Substitutions in a nanobody against a PrcB C-terminal domain-containing protein

Target, the PrcB C-terminal domain-containing protein from Mediterraneibacter: MERKKQSMWKTFALAFCLLLSLEAGGCVRQEKKNSEQHELEIKVVTEEAIPEELMSLIEKNKKTPFRLTFADQGKLYLAEGYGEQKTTGYSVEVDRLCETQETVYIHTGLLGPEKGEEKKEIATYPYVVVELEETEKNIRFE

Starting nanobody (both chains numbered sequentially, without an antibody scheme): QVQLVESGGGLVQAEGSLRLSCLVSGDTSSFGRVGWYRQAPGKQREFVARINALGVPRYADSVRGRFTISKDNSKKTLYLQMGSLQPEDTAVYYCRLKRFGDYWGQGTQVTVSS

Backbone model:
Amino acid sequence: MERKKQSMWKTFALAFCLLLSLEAGGCVRQEKKNSEQHELEIKVVTEEAIPEELMSLIEKNKKTPFRLTFADQGKLYLAEGYGEQKTTGYSVEVDRLCETQETVYIHTGLLGPEKGEEKKEIATYPYVVVELEETEKNIRFE
Amino acid sequence: QVQLVESGGGLVQAEGSLRLSCLVSGDTSSFGRVGWYRQAPGKQREFVARINALGVPRYADSVRGRFTISKDNSKKTLYLQMGSLQPEDTAVYYCRLKRFGDYWGQGTQVTVSS
């Protein structure tokens, strides 16, 4: 039985000699043994800074999950939305942004409201936009 | 690995103010969702405030209007400005960063005397 290393600190009080680790399902991809990936600075773009045409595309697609790339004035924007949510309190977080010689990888996740947080029962459409320097590399949403 | 270190706790009189800080260090290029939780003696840890990657804050009902969360990405620091403090705000306050994993600080004690 092989144990996967947990990326966050956890304390286990089991008498077993087994150290349990949880593999984060589709959120974390095991790196190839000899591949080198370099983390990129995660630059989240505020709504007011999103290029107008990209904002129009986001509005057009927002009701269902979407992934968009958009080049503008030497920048590349990566947008990911999770479609309609039934309440407030959801946000899209960027967990990883990295690159190899050929590919930029982005991984996001959807987080819901906290227990005890006031929320409203109205439809919302959470998304995130990150900014990169324009690149010829492939873009991969994971 | 990510480390969170709280500071700014202490003893304060009711109606007073305190500012808590949380320094985030380690292998992270941005915050993501970060927040404050608290635990009073004999009670479960409860949500206080959070702020997302876009800087949008959310609060527990019990602190809304009295507490303000903010962050400074360049200093990798999360803040909680606590005003109009009451004895029921007495607790250990914890900083939390939630991404893949779930990272907590060691906590800082806040004591509000009547």

All structures and binding outcomes here are computed predictions, and none has been measured.

1. With A53L+K98R+F100G, the binder is predicted to bind the target more avidly than the starting design does. In CDR2, A53 only grazes target V44 and E93, whereas L53 packs against both and target V94. In CDR3, R98 keeps the lysine's contact with target L111 and adds a salt bridge to target E114. G100 trades the ring's packing on target D95, R96 and H107 for a backbone hydrogen bond to that D95. Their separate contributions are unknown, and all three are carried forward as the best design so far.

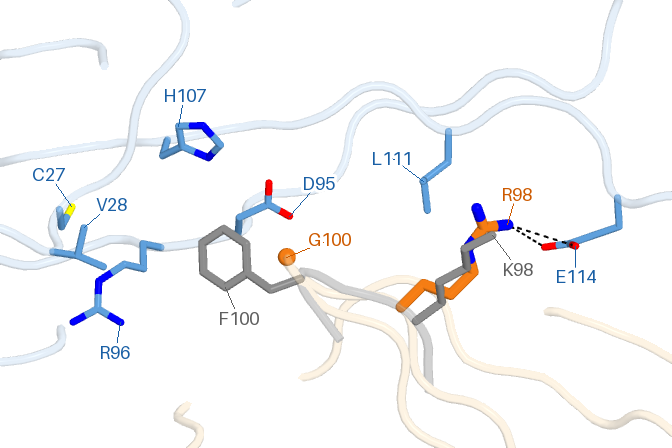
F100G and K98R near target D95, R96, H107, L111 and E114, with old side chains gray, new ones orange and target residues blue. In every panel, a dashed line is a polar contact in that particular model; the text counts only contacts that most of the models share.

2. Binding is evaluated for R50K+R96S+R99G, which is predicted to hurt it badly. In CDR2, K50 keeps the salt bridge to target E117 but loses the hydrogen bond to the target G89 backbone. In CDR3, S96 gives up a salt bridge to target E114, and G99 one to target E39. Removing two positive charges from this acidic surface is a plausible cause, though no substitution is isolated. The candidate is dropped.

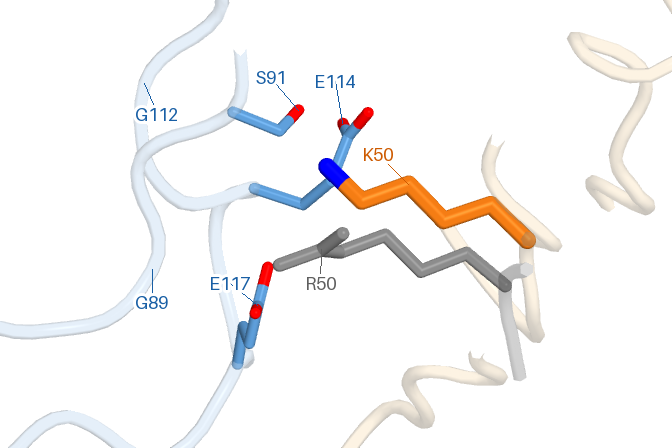
R50K with target G89, S91, G112, E114 and E117.

3. For R99F, the predicted direction of binding is downward. The phenylalanine packs against target I42, V94 and D95, but the arginine's salt bridge to target E39 goes, as does the hydrogen bond from binder G100. The added hydrophobic contact apparently fails to repay these polar losses, so R99 stays.

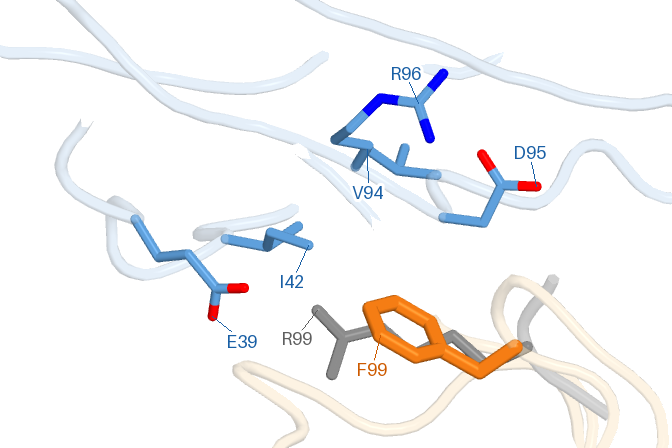
R99F with target E39, I42, V94, D95 and R96.

4. When it comes to F31V, modelled binding gets worse. Neither residue at this CDR1 position holds a steady contact with the target, so the contacts do not explain the result. The ring may support the loop's shape, and F31 is retained.

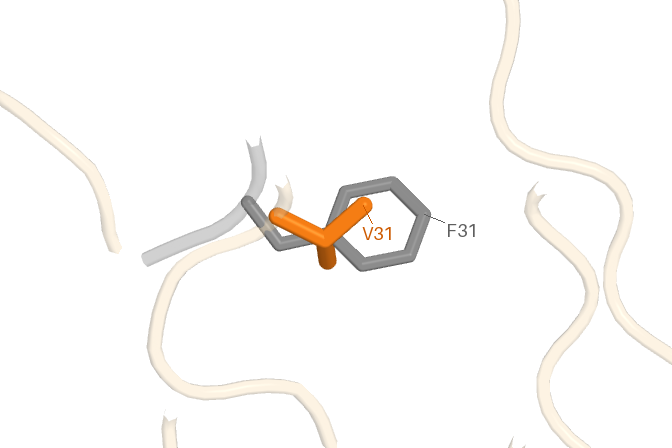
F31V, with no target residue near enough to draw.

5. With R33A+N52P+G100F, predicted binding holds about steady. In CDR1, R33 hydrogen-bonds to target S91 and the backbones of target G89, L111 and G112, and forms a salt bridge with target E114. A33 merely packs on target E93. P52 in CDR2, like the asparagine, hardly reaches target S91 and E93. F100 makes a backbone hydrogen bond to target D95 and packs on target R96. New hydrogen bonds from binder L53 to target E93 and binder R58 to target E118 may help offset the lost network. The best design so far is unchanged.

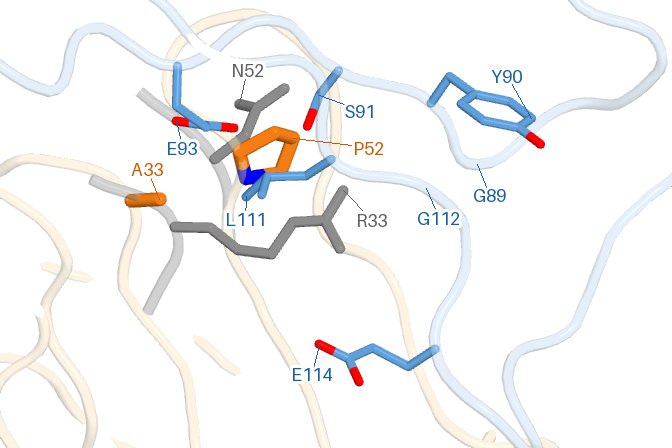
R33A and N52P with target G89, S91, E93, L111, G112 and E114.

6. For the G32D mutant, expected binding is greatly diminished. G32 in CDR1 just brushes target E93, and with aspartate there the binder has no reliably predicted placement. A carboxylate beside that glutamate could be repelled, or the loop may need glycine's small size and backbone freedom. G32 stays.

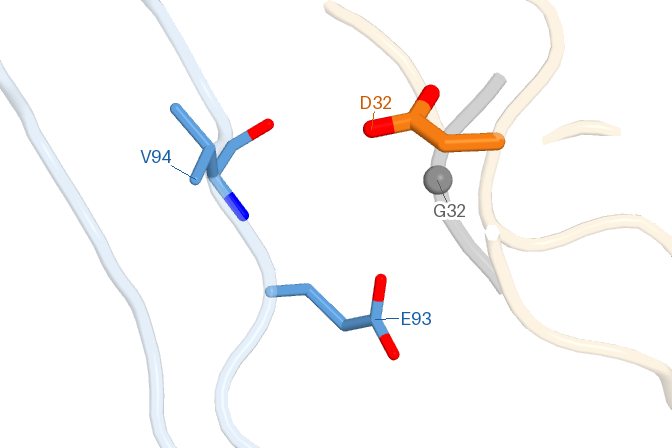
G32D with target E93 and V94.

7. With R33K, the binder is predicted to bind far less avidly. No dependable complex emerges, so the lysine's contacts cannot be read. It keeps the charge but lacks the flat guanidinium group that lets arginine donate hydrogen bonds in several directions. That is at most a partial explanation, since alanine is tolerated alongside other substitutions in candidate 5. R33 is kept.

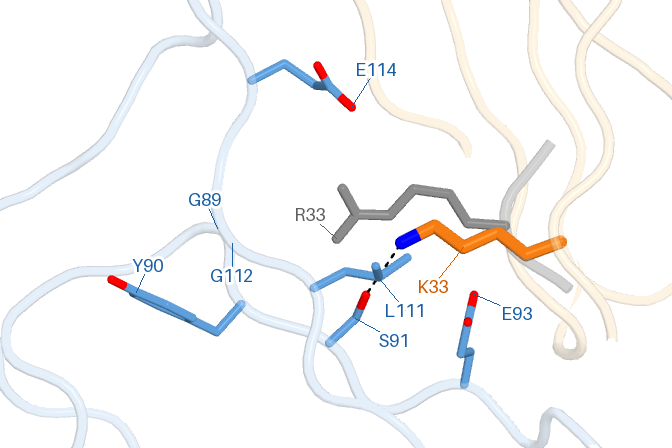
R33K with target G89, S91, E93, L111, G112 and E114.

8. Evaluated together, G32A+R33L+R98S hurts computed binding severely, and the binder's position on the target becomes uncertain. The candidate adds a methyl group at position 32 and removes two arginines that each pack on target L111 and pair with target E114. Neither leucine nor serine can supply that charge, but the loss cannot be assigned to any one substitution. None is kept.

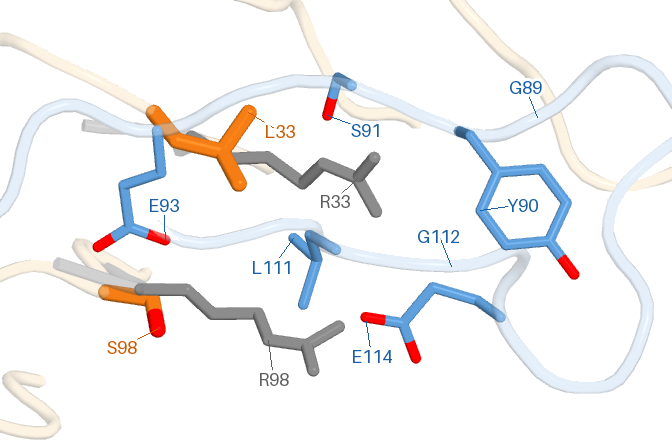
R33L and R98S with target S91, E93, L111, G112 and E114.

9. For G100D, predicted binding moves downward. The glycine's backbone hydrogen bond to target D95 is replaced by packing against the same residue. Losing that bond while bringing two aspartates together is a likely cost, and G100 remains.

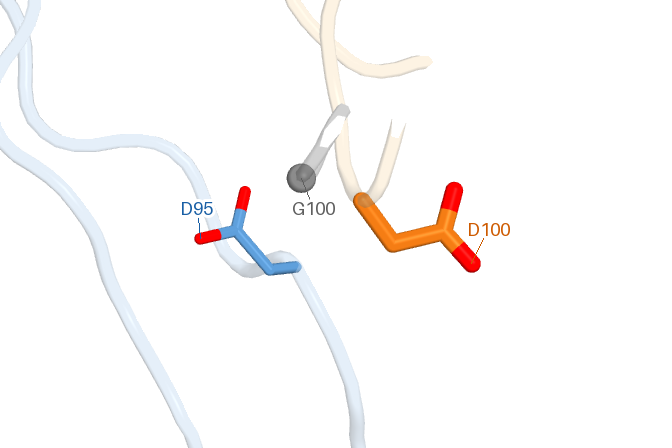
G100D with target D95.

10. As for G32N, computed binding gets worse. The asparagine touches more of the target than glycine does, packing on target E93 and V94 and hydrogen-bonding to the latter's backbone. Binder R98 also gains a salt bridge to target E93. However, binder R33 loses its packing and backbone hydrogen bond with that glutamate, and binder G100 loses its bond to target D95. Even a neutral side chain here seems to disturb its neighbors, so G32 is retained.

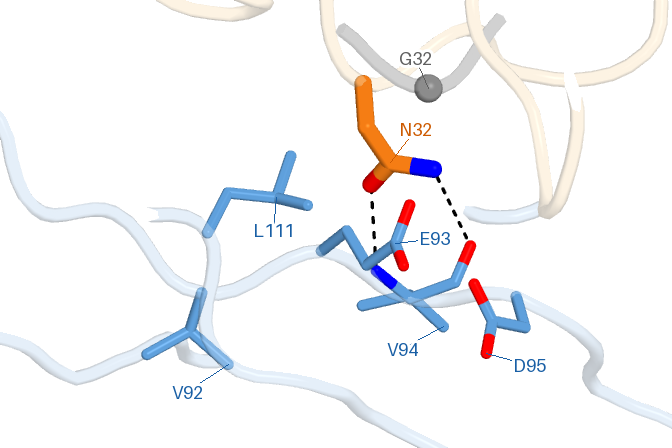
G32N with target V92, E93, V94, D95 and L111.

11. With R58G, predicted binding improves greatly. This CDR2 arginine packs on target E117 and forms a salt bridge with it, while glycine scarcely touches it. The gains appear nearby: binder Y59 makes a backbone-to-backbone hydrogen bond with target E118, binder L53 a backbone hydrogen bond to target E93, and binder N52 packs on target S91. Binder R50 loses its bond to target G89, and binder L54 its contact with target T46. Removing the long side chain may let the backbones settle closer, while R50 still pairs with target E117. R58G is carried forward into the best design so far.

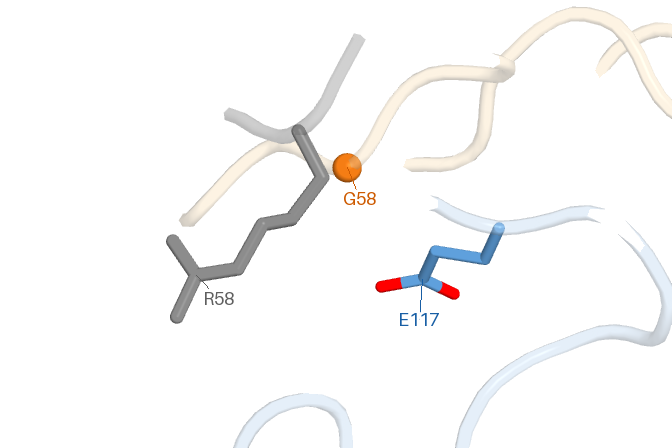
R58G with target E117.

12. With R99F added to the design that now carries G58, modelled binding is diminished. The salt bridge to target E39 is lost again, and this time the ring packs only on target D95. Binder R33 also stops packing on target E93. The agreement with candidate 3 suggests that charge matters more than hydrophobic bulk here, and R99 stays.

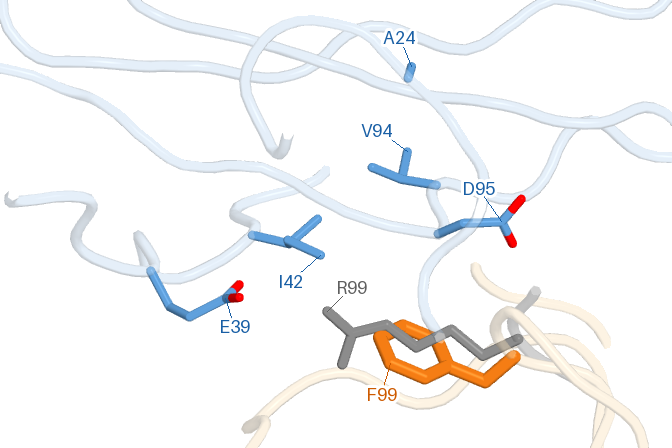
R99F with target E39, I42, V94 and D95.

13. With F31V in this same background, the binder is predicted to bind less avidly. Position 31 still has no stable target contact, but binder R33 loses its backbone hydrogen bond to target E93. This fits an indirect role for the phenylalanine in positioning CDR1, without proving it. F31 is kept.

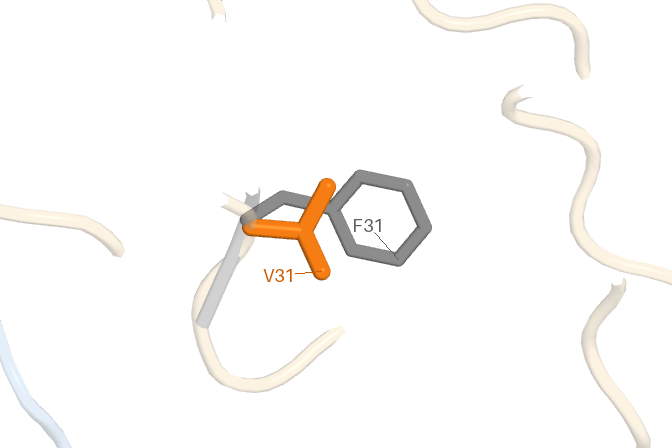
F31V, with no target residue within drawing range.

14. Binding is evaluated for G101D, which is predicted neither to help nor to hurt appreciably. Neither residue at this CDR3 position contacts the target steadily. Binder R99 loses its salt bridge to target E39 with no evident penalty, so that bridge alone may not account for the preference for arginine at 99. The best design so far keeps G101.

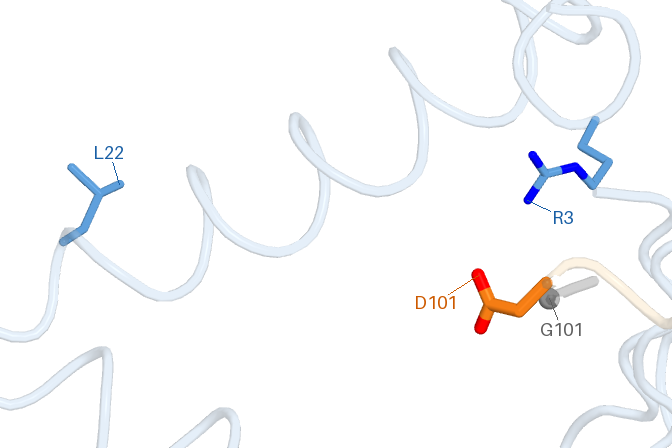
G101D with target R3 and L22.

15. For F31V+N52D+R99F, the computed direction of binding is downward. V31 now packs on target I42, and D52 adds a hydrogen bond to target S91 while keeping the asparagine's packing. F99 again lacks the salt bridge to target E39, and the backbone hydrogen bonds from binder L53 and G100 disappear. F31V and R99F are each unfavorable alone, so the effect of N52D remains unclear. All three are dropped.

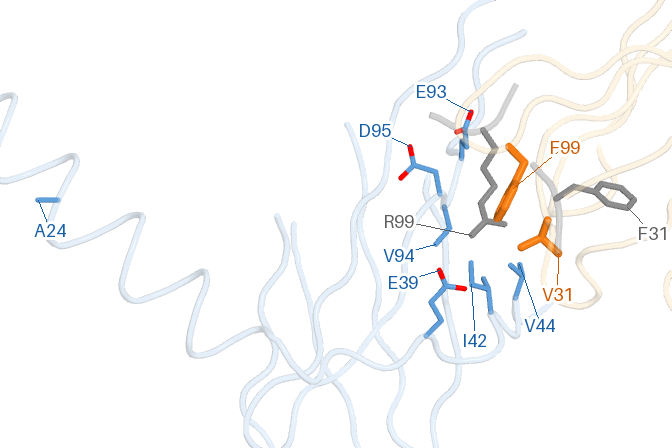
R99F and F31V with target E39, I42, V44, E93, V94 and D95.

16. When it comes to S30A+R33F+G100M, predicted binding gets much worse. A30 in CDR1 packs on target I42, which the serine only skims. F33 retains contact with target L111 but none of the arginine's hydrogen bonds or its salt bridge. M100 packs on target D95 and R96 in place of the glycine's hydrogen bond. Binder R50 and N52 both gain hydrogen bonds to target S91, apparently too little compensation. A ring may suit the polar site at 33 poorly, though it is not tested alone. The candidate is set aside.

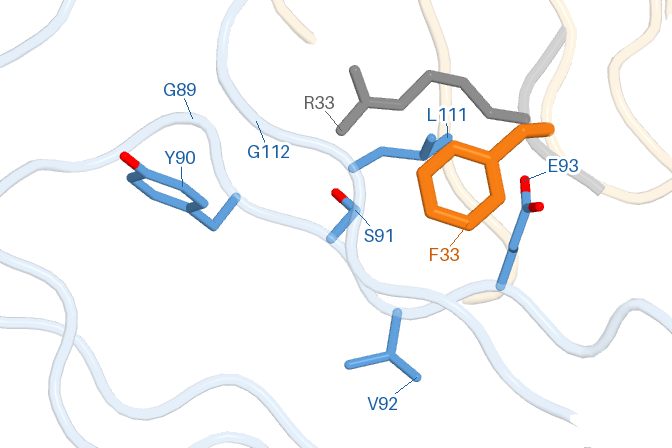
R33F with target G89, S91, E93, L111 and G112.

17. With G100D in the G58 background, modelled binding weakens. The aspartate makes only glancing contact with target D95, and the backbone hydrogen bond is lost as in candidate 9. Both results suggest that a negative charge is unwelcome beside this target aspartate. G100 stays.

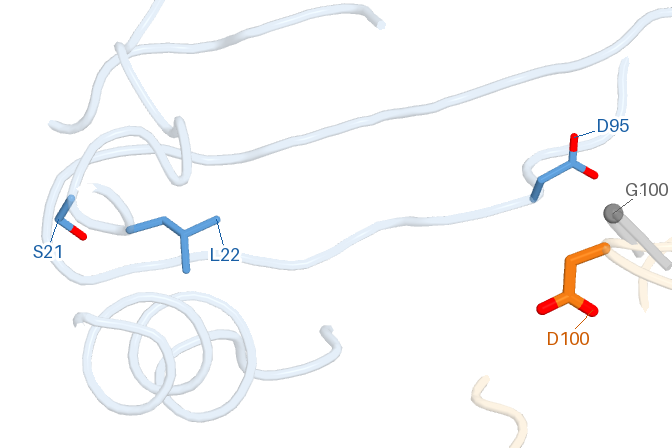
G100D with target S21, L22 and D95.

18. For the CDR1 mutant D27Y+S29P+G32Y, expected binding is sharply diminished. Y27 loses the aspartate's faint contact with target E39. P29, which cannot donate a hydrogen bond, gives up the serine's bond to the target L40 backbone and its packing on target E41. Y32 packs on target I42, but binder R33 and L53 both lose their backbone hydrogen bonds to target E93. The loop probably shifts, though no single substitution can be blamed, and none is kept.

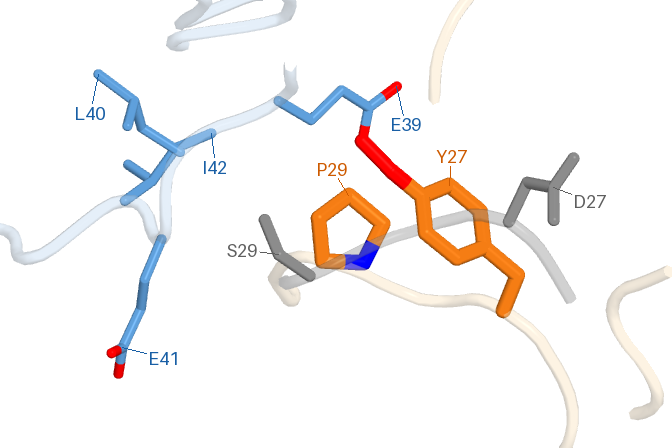
S29P and D27Y with target E39, L40, E41 and I42.

The best design overall is candidate 11, which carries A53L+R58G+K98R+F100G. It has a confidently modelled interface and is predicted to bind far better than the starting design.

Final sequence: QVQLVESGGGLVQAEGSLRLSCLVSGDTSSFGRVGWYRQAPGKQREFVARINLLGVPGYADSVRGRFTISKDNSKKTLYLQMGSLQPEDTAVYYCRLRRGGDYWGQGTQVTVSS

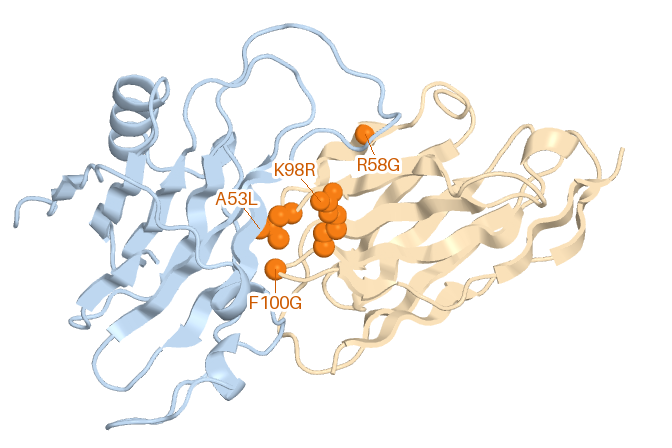
The final complex, with the target pale blue, the binder pale orange and side chains that differ from the start shown as orange spheres.

Against this acidic target, the predictions favor well-placed arginines. Binder R33, R96 and R98 converge on target E114, which also takes a hydrogen bond from binder Y37. Binder R50 pairs with target E117, binder R64 with target E118, and binder R99 with target E39. Arginine at 33 is preferred to lysine, although one combination tolerates alanine, and arginine at 99 is preferred to phenylalanine. The evidence for positions 50, 96 and 98 comes only from combined substitutions.

The predictions also favor room for backbone contacts. Glycine at binder position 58 gives the largest gain despite costing a salt bridge, with binder Y59 bonding to the backbone of target E118. Glycine is preferred at 32 and suits 100, where the backbone bonds to target D95, though phenylalanine can also make that bond. Hydrophobic packing comes from binder L53 and L54 on target V44 and from framework F47 against target E114 and E117, while the small, polar binder S29 bonds to the target L40 backbone.

The changes to avoid, by these predictions, are aspartate at binder position 32 or 100, asparagine at 32, valine in place of F31, and removal of several of the arginines facing target E114 and E39 at once. Added side-chain contact tends to disappoint when it comes with the loss of backbone hydrogen bonds to target E93 and D95.